Binder design against a DUF4265 domain-containing protein

The target is a DUF4265 domain-containing protein from Burkholderiaceae.

Target sequence: MSYEYSIRLDSGKHSADNVMSELRRGPIIVYEKDNCIALKDPKSLNTWAYDLRVFKVGENELLLEITNATNDLYESIRSALPSGYSITEVEDEDELSLAQIFRLI

Starting minibinder sequence: SNPRFERAIALLIQTYTAFRQGASASEIMSLVEQVVREKNKLPPEQRRIIQRLLFALLRYIADEQEARDAEQQ

Predicted starting complex, target first:
């Protein structure tokens, strides 16, 4: 079971390309293509191929699929995101914080 | 029903078809961006439907590409 979120970046400040570039610098990539990065926390003991995926879908929008939330993954995503974004859950469009979607609060 | 919603559906189908026919990553991304632009103009209920379908399509594409890359090793 995975959870799905939309991340919208404030227009005119930072692009989804910048976020993807920051994620590509991280050491926990298990798969990447031009518009998709899959990450797995090396401390994860589950048998899944990845813990989360990030998809670029536009200049200012990313989609985030989370299968397993960890604090290290939270820090990786947080470090890659600029200030000035919002997150909504795809199913009901509830707005959530990054800490909420990683279950830290 | 809503012509913008129908256009977003058609774009999703076009994206899927293009992927199946071997379209470039750039061509796929251009179509995905068009889906996003159309969905952002829809009322919330229709936007959620398109967003779910887009997410499902992107997962399908990623899974297929991962499988193809694994077969080439």
């Amino acid at each position: 079971m995975s959870y799905e979120y939309s991340i919208r970046l404030d227009s005119g400040k930072h692009s989804a390309d910048n976020v993807m570039s920051e994620l590509r610098r991280g050491p926990i990539i298990v798969y990447e293509k031009d518009n998709c990065i899959a990450l797995k926390d090396p401390k994860s003991l589950n048998t899944w191929a990845y813990d989360l995926r990030v998809f670029k879908v536009g200049e200012n929008e990313l989609l985030l699929e989370i299968t397993n939330a960890t604090n290290d993954l939270y820090e990786s995503i947080r470090s890659a995101l600029p200030s000035g974004y919002s997150i909504t859950e795809v199913e009901d469009e509830d707005e959530l914080s990054l800490a909420q979607i990683f279950r830290l609060i | 029903s809503n012509p913008r919603f129908e256009r977003a559906i058609a774009l999703l189908i076009q994206t899927y078809t293009a992927f199946r026919q071997g379209a470039s990553a750039s061509e796929i991304m251009s179509l995905v961006e068009q889906v996003v632009r159309e969905k952002n103009k829809l009322p919330p209920e229709q936007r959620r439907i398109i967003q779910r379908l887009l997410f499902a399509l992107l997962r399908y594409i990623a899974d297929e590409q991962e499988a193809r890359d694994a077969e080439q090793q």

All structures and binding effects here are computed and would need experiments to confirm them.

If we introduce A to E at position 25, in the binder's second helix, does predicted binding go down? No, it goes up, and this variant becomes the working design. Alanine touches only the target's loop residue D34. Glutamate also reaches target K33 and hydrogen bonds to the D34 backbone, which seems to outweigh bringing like charges together.

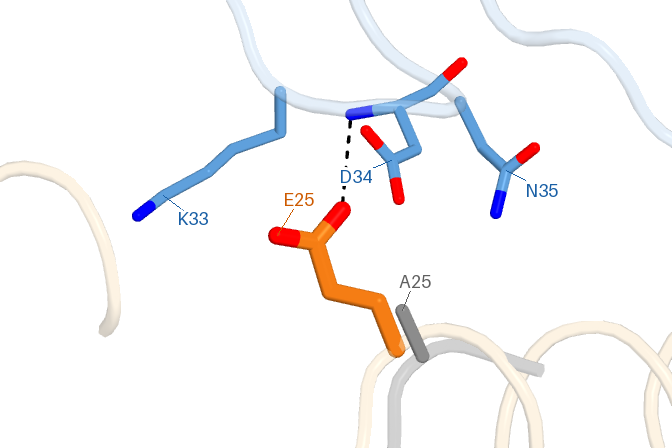
A to E at position 25 near target K33, D34 and N35, with the old side chain gray, the new one orange and target residues blue. Here and below, any dashes link polar atoms that lie close in one sampled model; the text counts only contacts that most of the models share.

Would L to E at position 58, in the third helix, improve on the working design? No, a large setback is predicted, and the variant cannot be placed on the target with confidence. Leucine rests against the target's F55, and a charge is probably unwelcome beside that nonpolar ring.

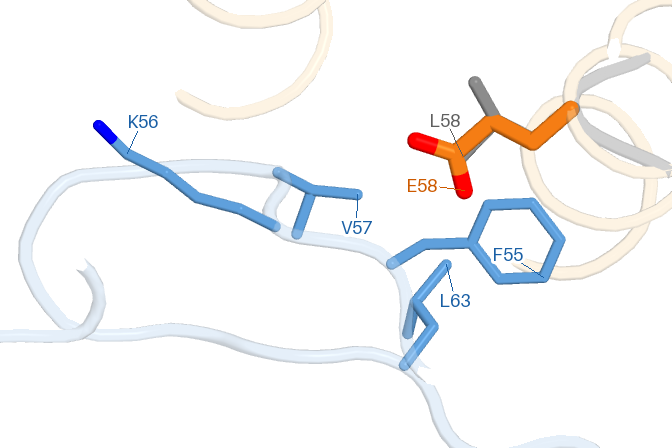
L to E at position 58, laid onto the earlier design's pose, near target F55, K56, V57 and L63.

Does R to Q at position 47, in the third helix, disrupt the modelled association? Yes, severely. Arginine forms a salt bridge with the target's loop residue E93, whereas glutamine only grazes target R8. Binder E25 gains a salt bridge with target K33, apparently too little to compensate.

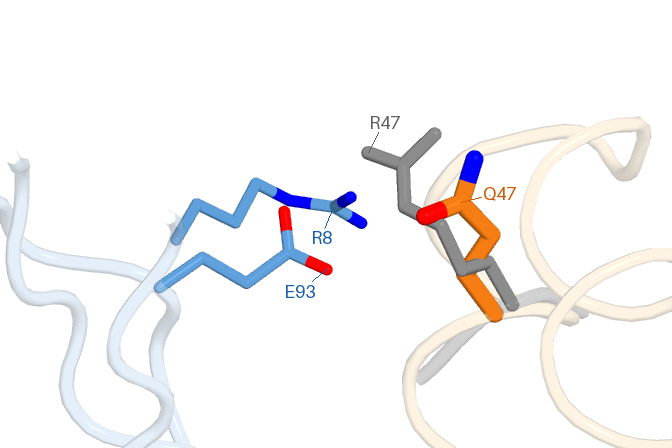
R to Q at position 47, with target R8 and E93.

Is the variant with D to T at position 63, in the third helix, a poorer binder than the working design? Yes, it is predicted to be poorer. Aspartate forms a salt bridge with R53 on a target strand, while the neutral, branched threonine hardly reaches it.

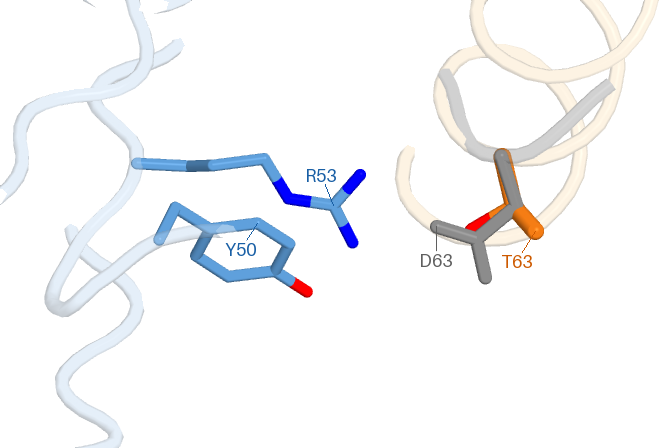
D to T at position 63, with target Y50 and R53.

If we put in A to E at position 62, one residue earlier, does predicted binding fall? Yes, sharply. Alanine sits against target F55. Glutamate keeps that contact, touches C36, hydrogen bonds to Y31 and pairs with K33. Yet binder E25 loses its hold on target K33 and the D34 backbone, and binder Q65 its hydrogen bond to target Y31. The larger side chain may displace its neighbours.

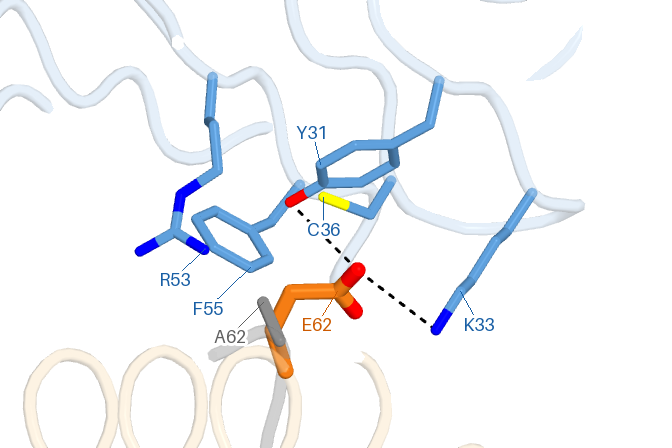
A to E at position 62, with target Y31, K33, C36, R53 and F55.

Would D to F at position 63 give us a better design? No, the prediction is much worse. The salt bridge to target R53 disappears, and the ring finds no lasting partner. Binder A62 also leaves target F55 and binder Q51 loses its hydrogen bond to target E61, suggesting that the bulk unsettles the helix's fit.

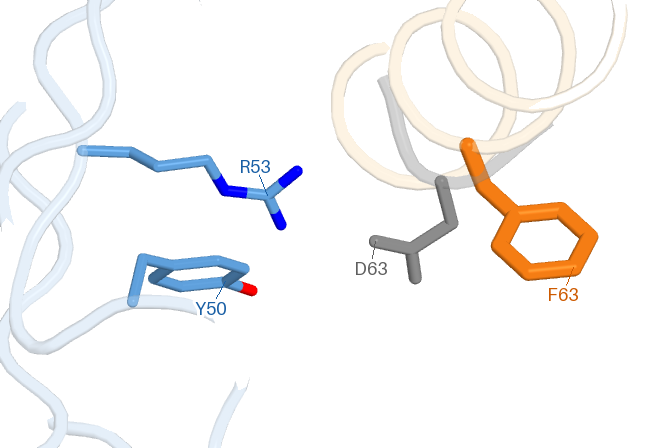
D to F at position 63, near target Y50 and R53.

Does R to K at position 59, in the third helix, disrupt association? No, it is predicted to promote it, and the substitution joins E25 in the working design. Lysine keeps arginine's salt bridge to target E4 and its contact with E65, and also touches target F55. The slimmer side chain may simply fit these strands better.

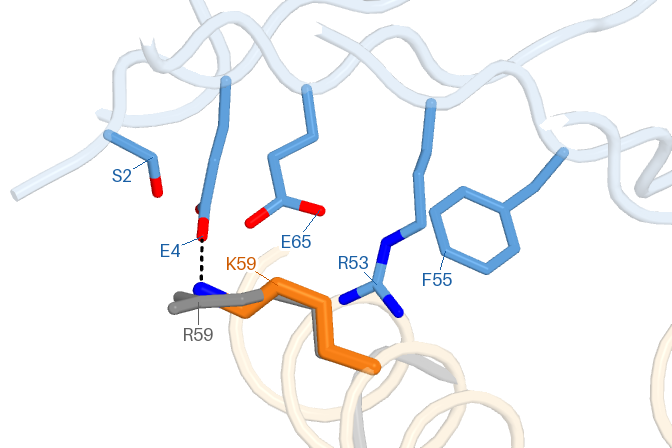
R to K at position 59, with target S2, E4, R53, F55 and E65.

Does D to N at position 63 make a poorer binder? No, the two are about equivalent in the prediction, so D63 stays. Asparagine replaces the salt bridge to target R53 with a hydrogen bond, which suggests that a well-placed polar group can suffice. Binder K59 loses touch with target F55 at no evident cost.

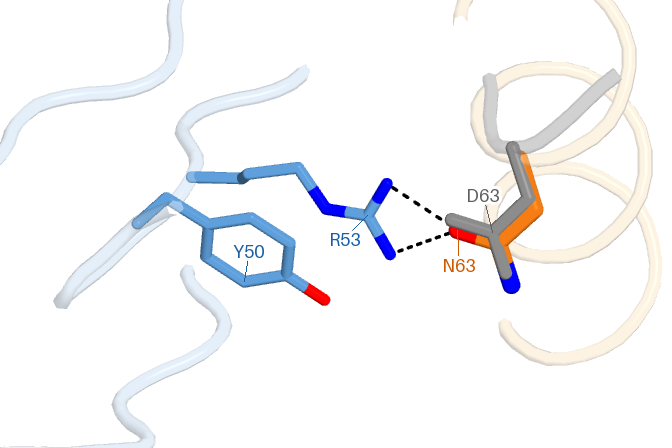
D to N at position 63, beside target Y50 and R53.

If we try E to R at position 25, does computed binding go down? Yes, a long way. Arginine forms a salt bridge with target D34 but gives up the backbone hydrogen bond and the K33 contact, and binder M29 comes away from target K56 and V57. Matching the nearest charge seems to matter less than fitting the whole neighbourhood.

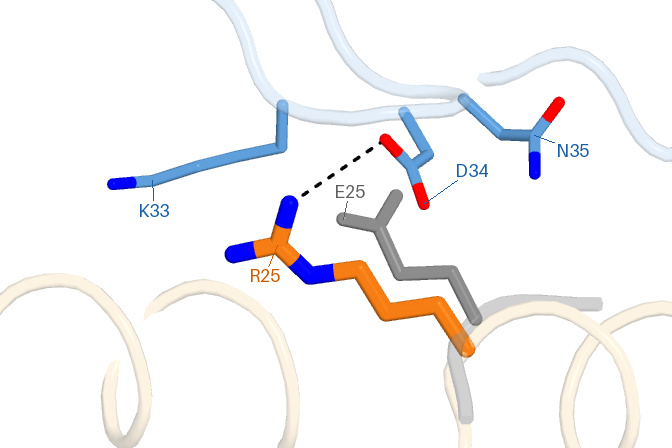
E to R at position 25, with target K33, D34 and N35.

Would R to N at position 37, in the second helix, be an improvement? No, it is predicted to be a lateral change, and we keep R37. Neither side chain makes lasting contact with the target, which likely explains the indifference.

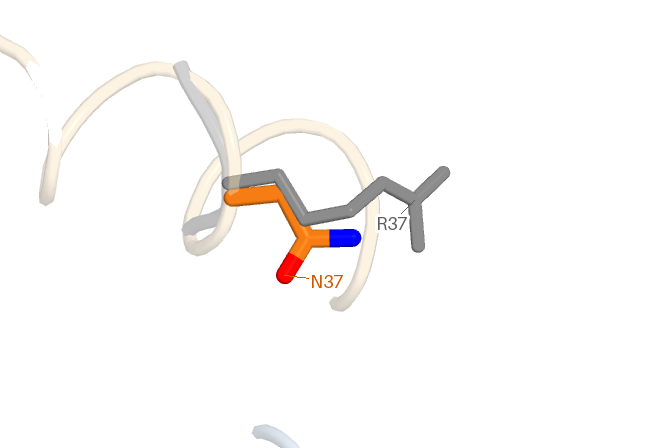
R to N at position 37, with no target residue near enough to draw.

Does V to E at position 32, also in the second helix, disrupt the predicted association? Yes, badly. Valine nestles against V57 on a target strand. Glutamate hydrogen bonds to target N35 instead, and binder M29 leaves V57 too. The new bond appears a poor trade for that hydrophobic cover.

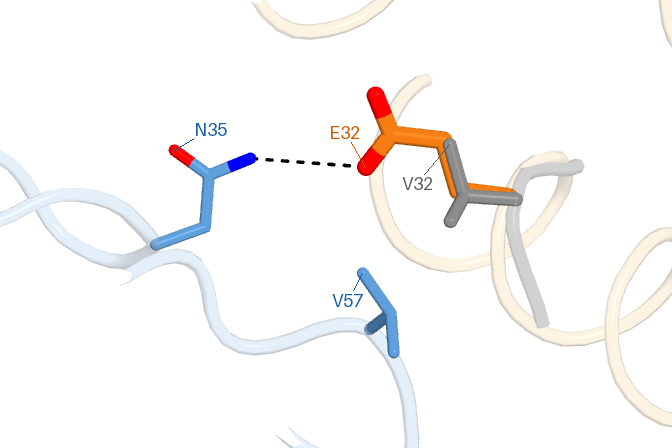
V to E at position 32, with target N35 and V57.

Is the variant with D to L at position 63 a poorer binder? Yes, the model finds it poorer. Leucine resembles aspartate in shape but cannot hydrogen bond to target R53, and it makes no stable contact. With threonine and phenylalanine also falling short and asparagine tolerated, the position seems to need a polar group that reaches R53.

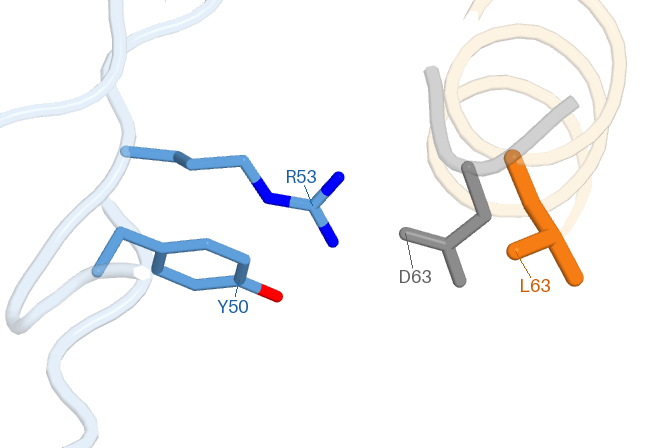
D to L at position 63, near target Y50 and R53.

If we introduce K to E at position 59, does predicted binding drop? Yes, steeply. The salt bridge to target E4 and the contact with target F55 vanish. The new negative charge lies close to the target's E4 and E65, so repulsion is the likely cause.

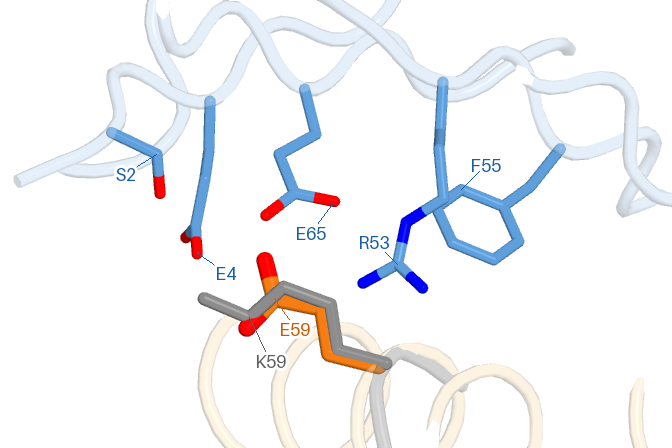
K to E at position 59, with target S2, E4, R53, F55 and E65.

Would K to F at position 59 improve on the working design? No, a major setback is predicted. The ring touches target E4, F55, L63 and E65 but cannot form lysine's salt bridge, and the binder's own F55 loses contact with target E4 and F55. This acidic spot appears to prefer positive charge to hydrophobic bulk.

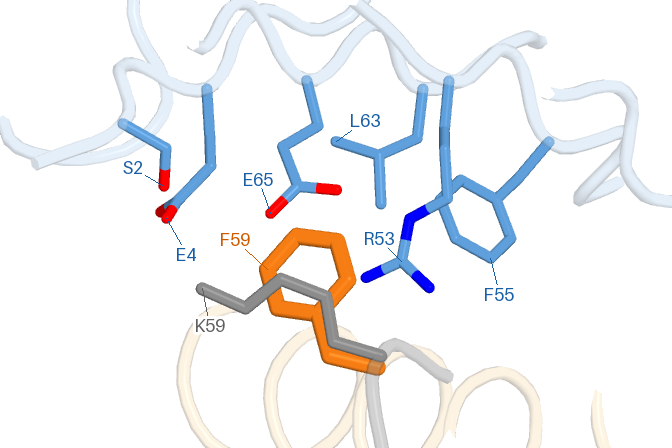
K to F at position 59, with target S2, E4, R53, F55, L63 and E65.

Does V to S at position 36, in the second helix, disrupt association? No, the modelled association is about the same, and V36 stays. Serine trades valine's contact with target V57 for a hydrogen bond to target E61. Binder M29 also leaves V57, but binder L54 meets it and binder E33 pairs with target K56, so gains may balance losses.

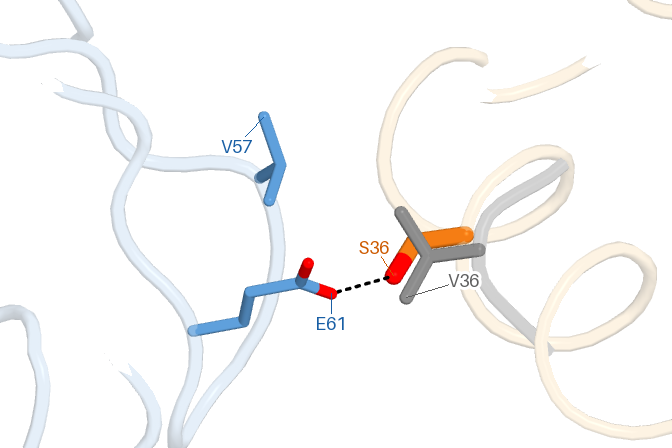
V to S at position 36, with target V57 and E61.

Does F to L at position 55, in the third helix, make a poorer binder? Yes, it is predicted to be far poorer. The binder's phenylalanine spreads across target E4, F55, L63, L64, E65 and V90. Leucine no longer reaches L64, E65 or V90, and probably leaves this broad patch underfilled.

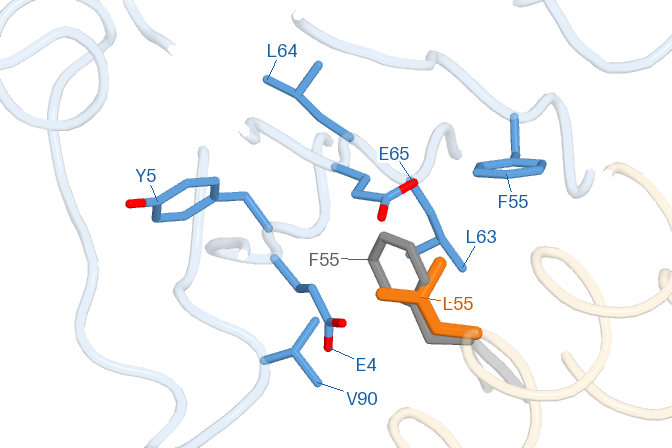
F to L at binder position 55, with target E4, Y5, F55, L63, L64, E65 and V90.

If we introduce M to Q at position 29, in the second helix, does predicted binding go down? No, it rises, and Q29 enters the working design. Methionine lies against target N35, K56 and V57. Glutamine gives up V57 but hydrogen bonds to N35 and the K56 backbone. Binder E33 also gains a salt bridge to target K56, and binder N40 a hydrogen bond to target E61. These polar links plausibly outweigh the lost packing, which includes binder K59 against target F55.

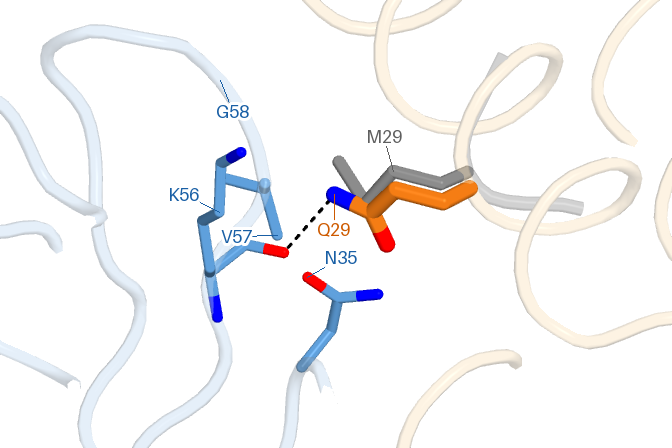
M to Q at position 29, with target N35, K56, V57 and G58.

Would L to M at position 58 be an improvement? No, the prediction barely moves, so L58 remains. Methionine keeps the contact with target F55 and adds V57, while other contacts come and go. Unlike glutamate, it preserves the nonpolar character this spot seems to need.

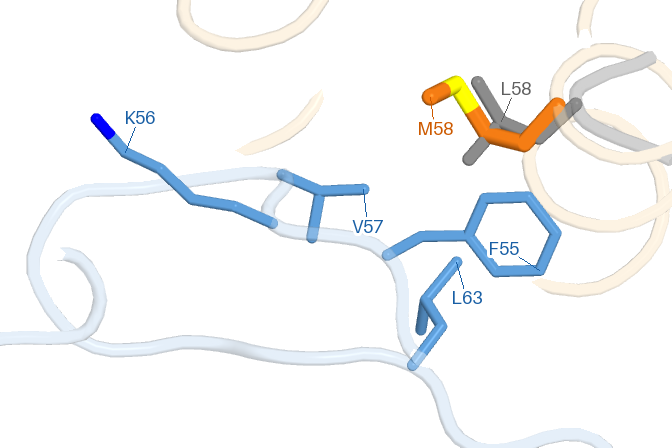
L to M at position 58, with target F55, K56, V57 and L63.

The best design overall carries A to E at position 25, M to Q at position 29 and R to K at position 59. It is predicted to bind far better than the starting design, with a confidently modelled interface.

Final sequence: SNPRFERAIALLIQTYTAFRQGASESEIQSLVEQVVREKNKLPPEQRRIIQRLLFALLKYIADEQEARDAEQQ

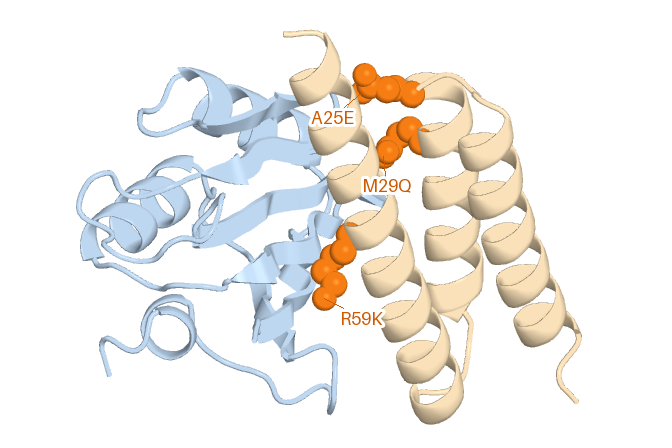
The whole final complex, with the target pale blue, the binder pale orange and side chains that differ from the start as orange spheres.

The predictions favor a hydrophobic centre on the target's strands: a large aromatic at binder position 55, leucine or methionine at 58 and a small alanine at 62, all against target F55, with valine at 32 covering target V57. Around it they favor specific polar partners: glutamate at 25 for target K33 and the D34 backbone, glutamine at 29 for N35 and the K56 backbone, arginine at 47 for E93, a positive residue at 59 for E4, preferably lysine, and aspartate or asparagine at 63 for R53. Binder position 36 tolerates serine, and 37 tolerates asparagine.

They disfavor glutamate at binder positions 32, 58, 59 and 62, arginine at 25, glutamine at 47, leucine at 55, phenylalanine at 59, and threonine or hydrophobic residues at 63. A new salt bridge is no guarantee of better predicted binding when neighbouring contacts are lost with it.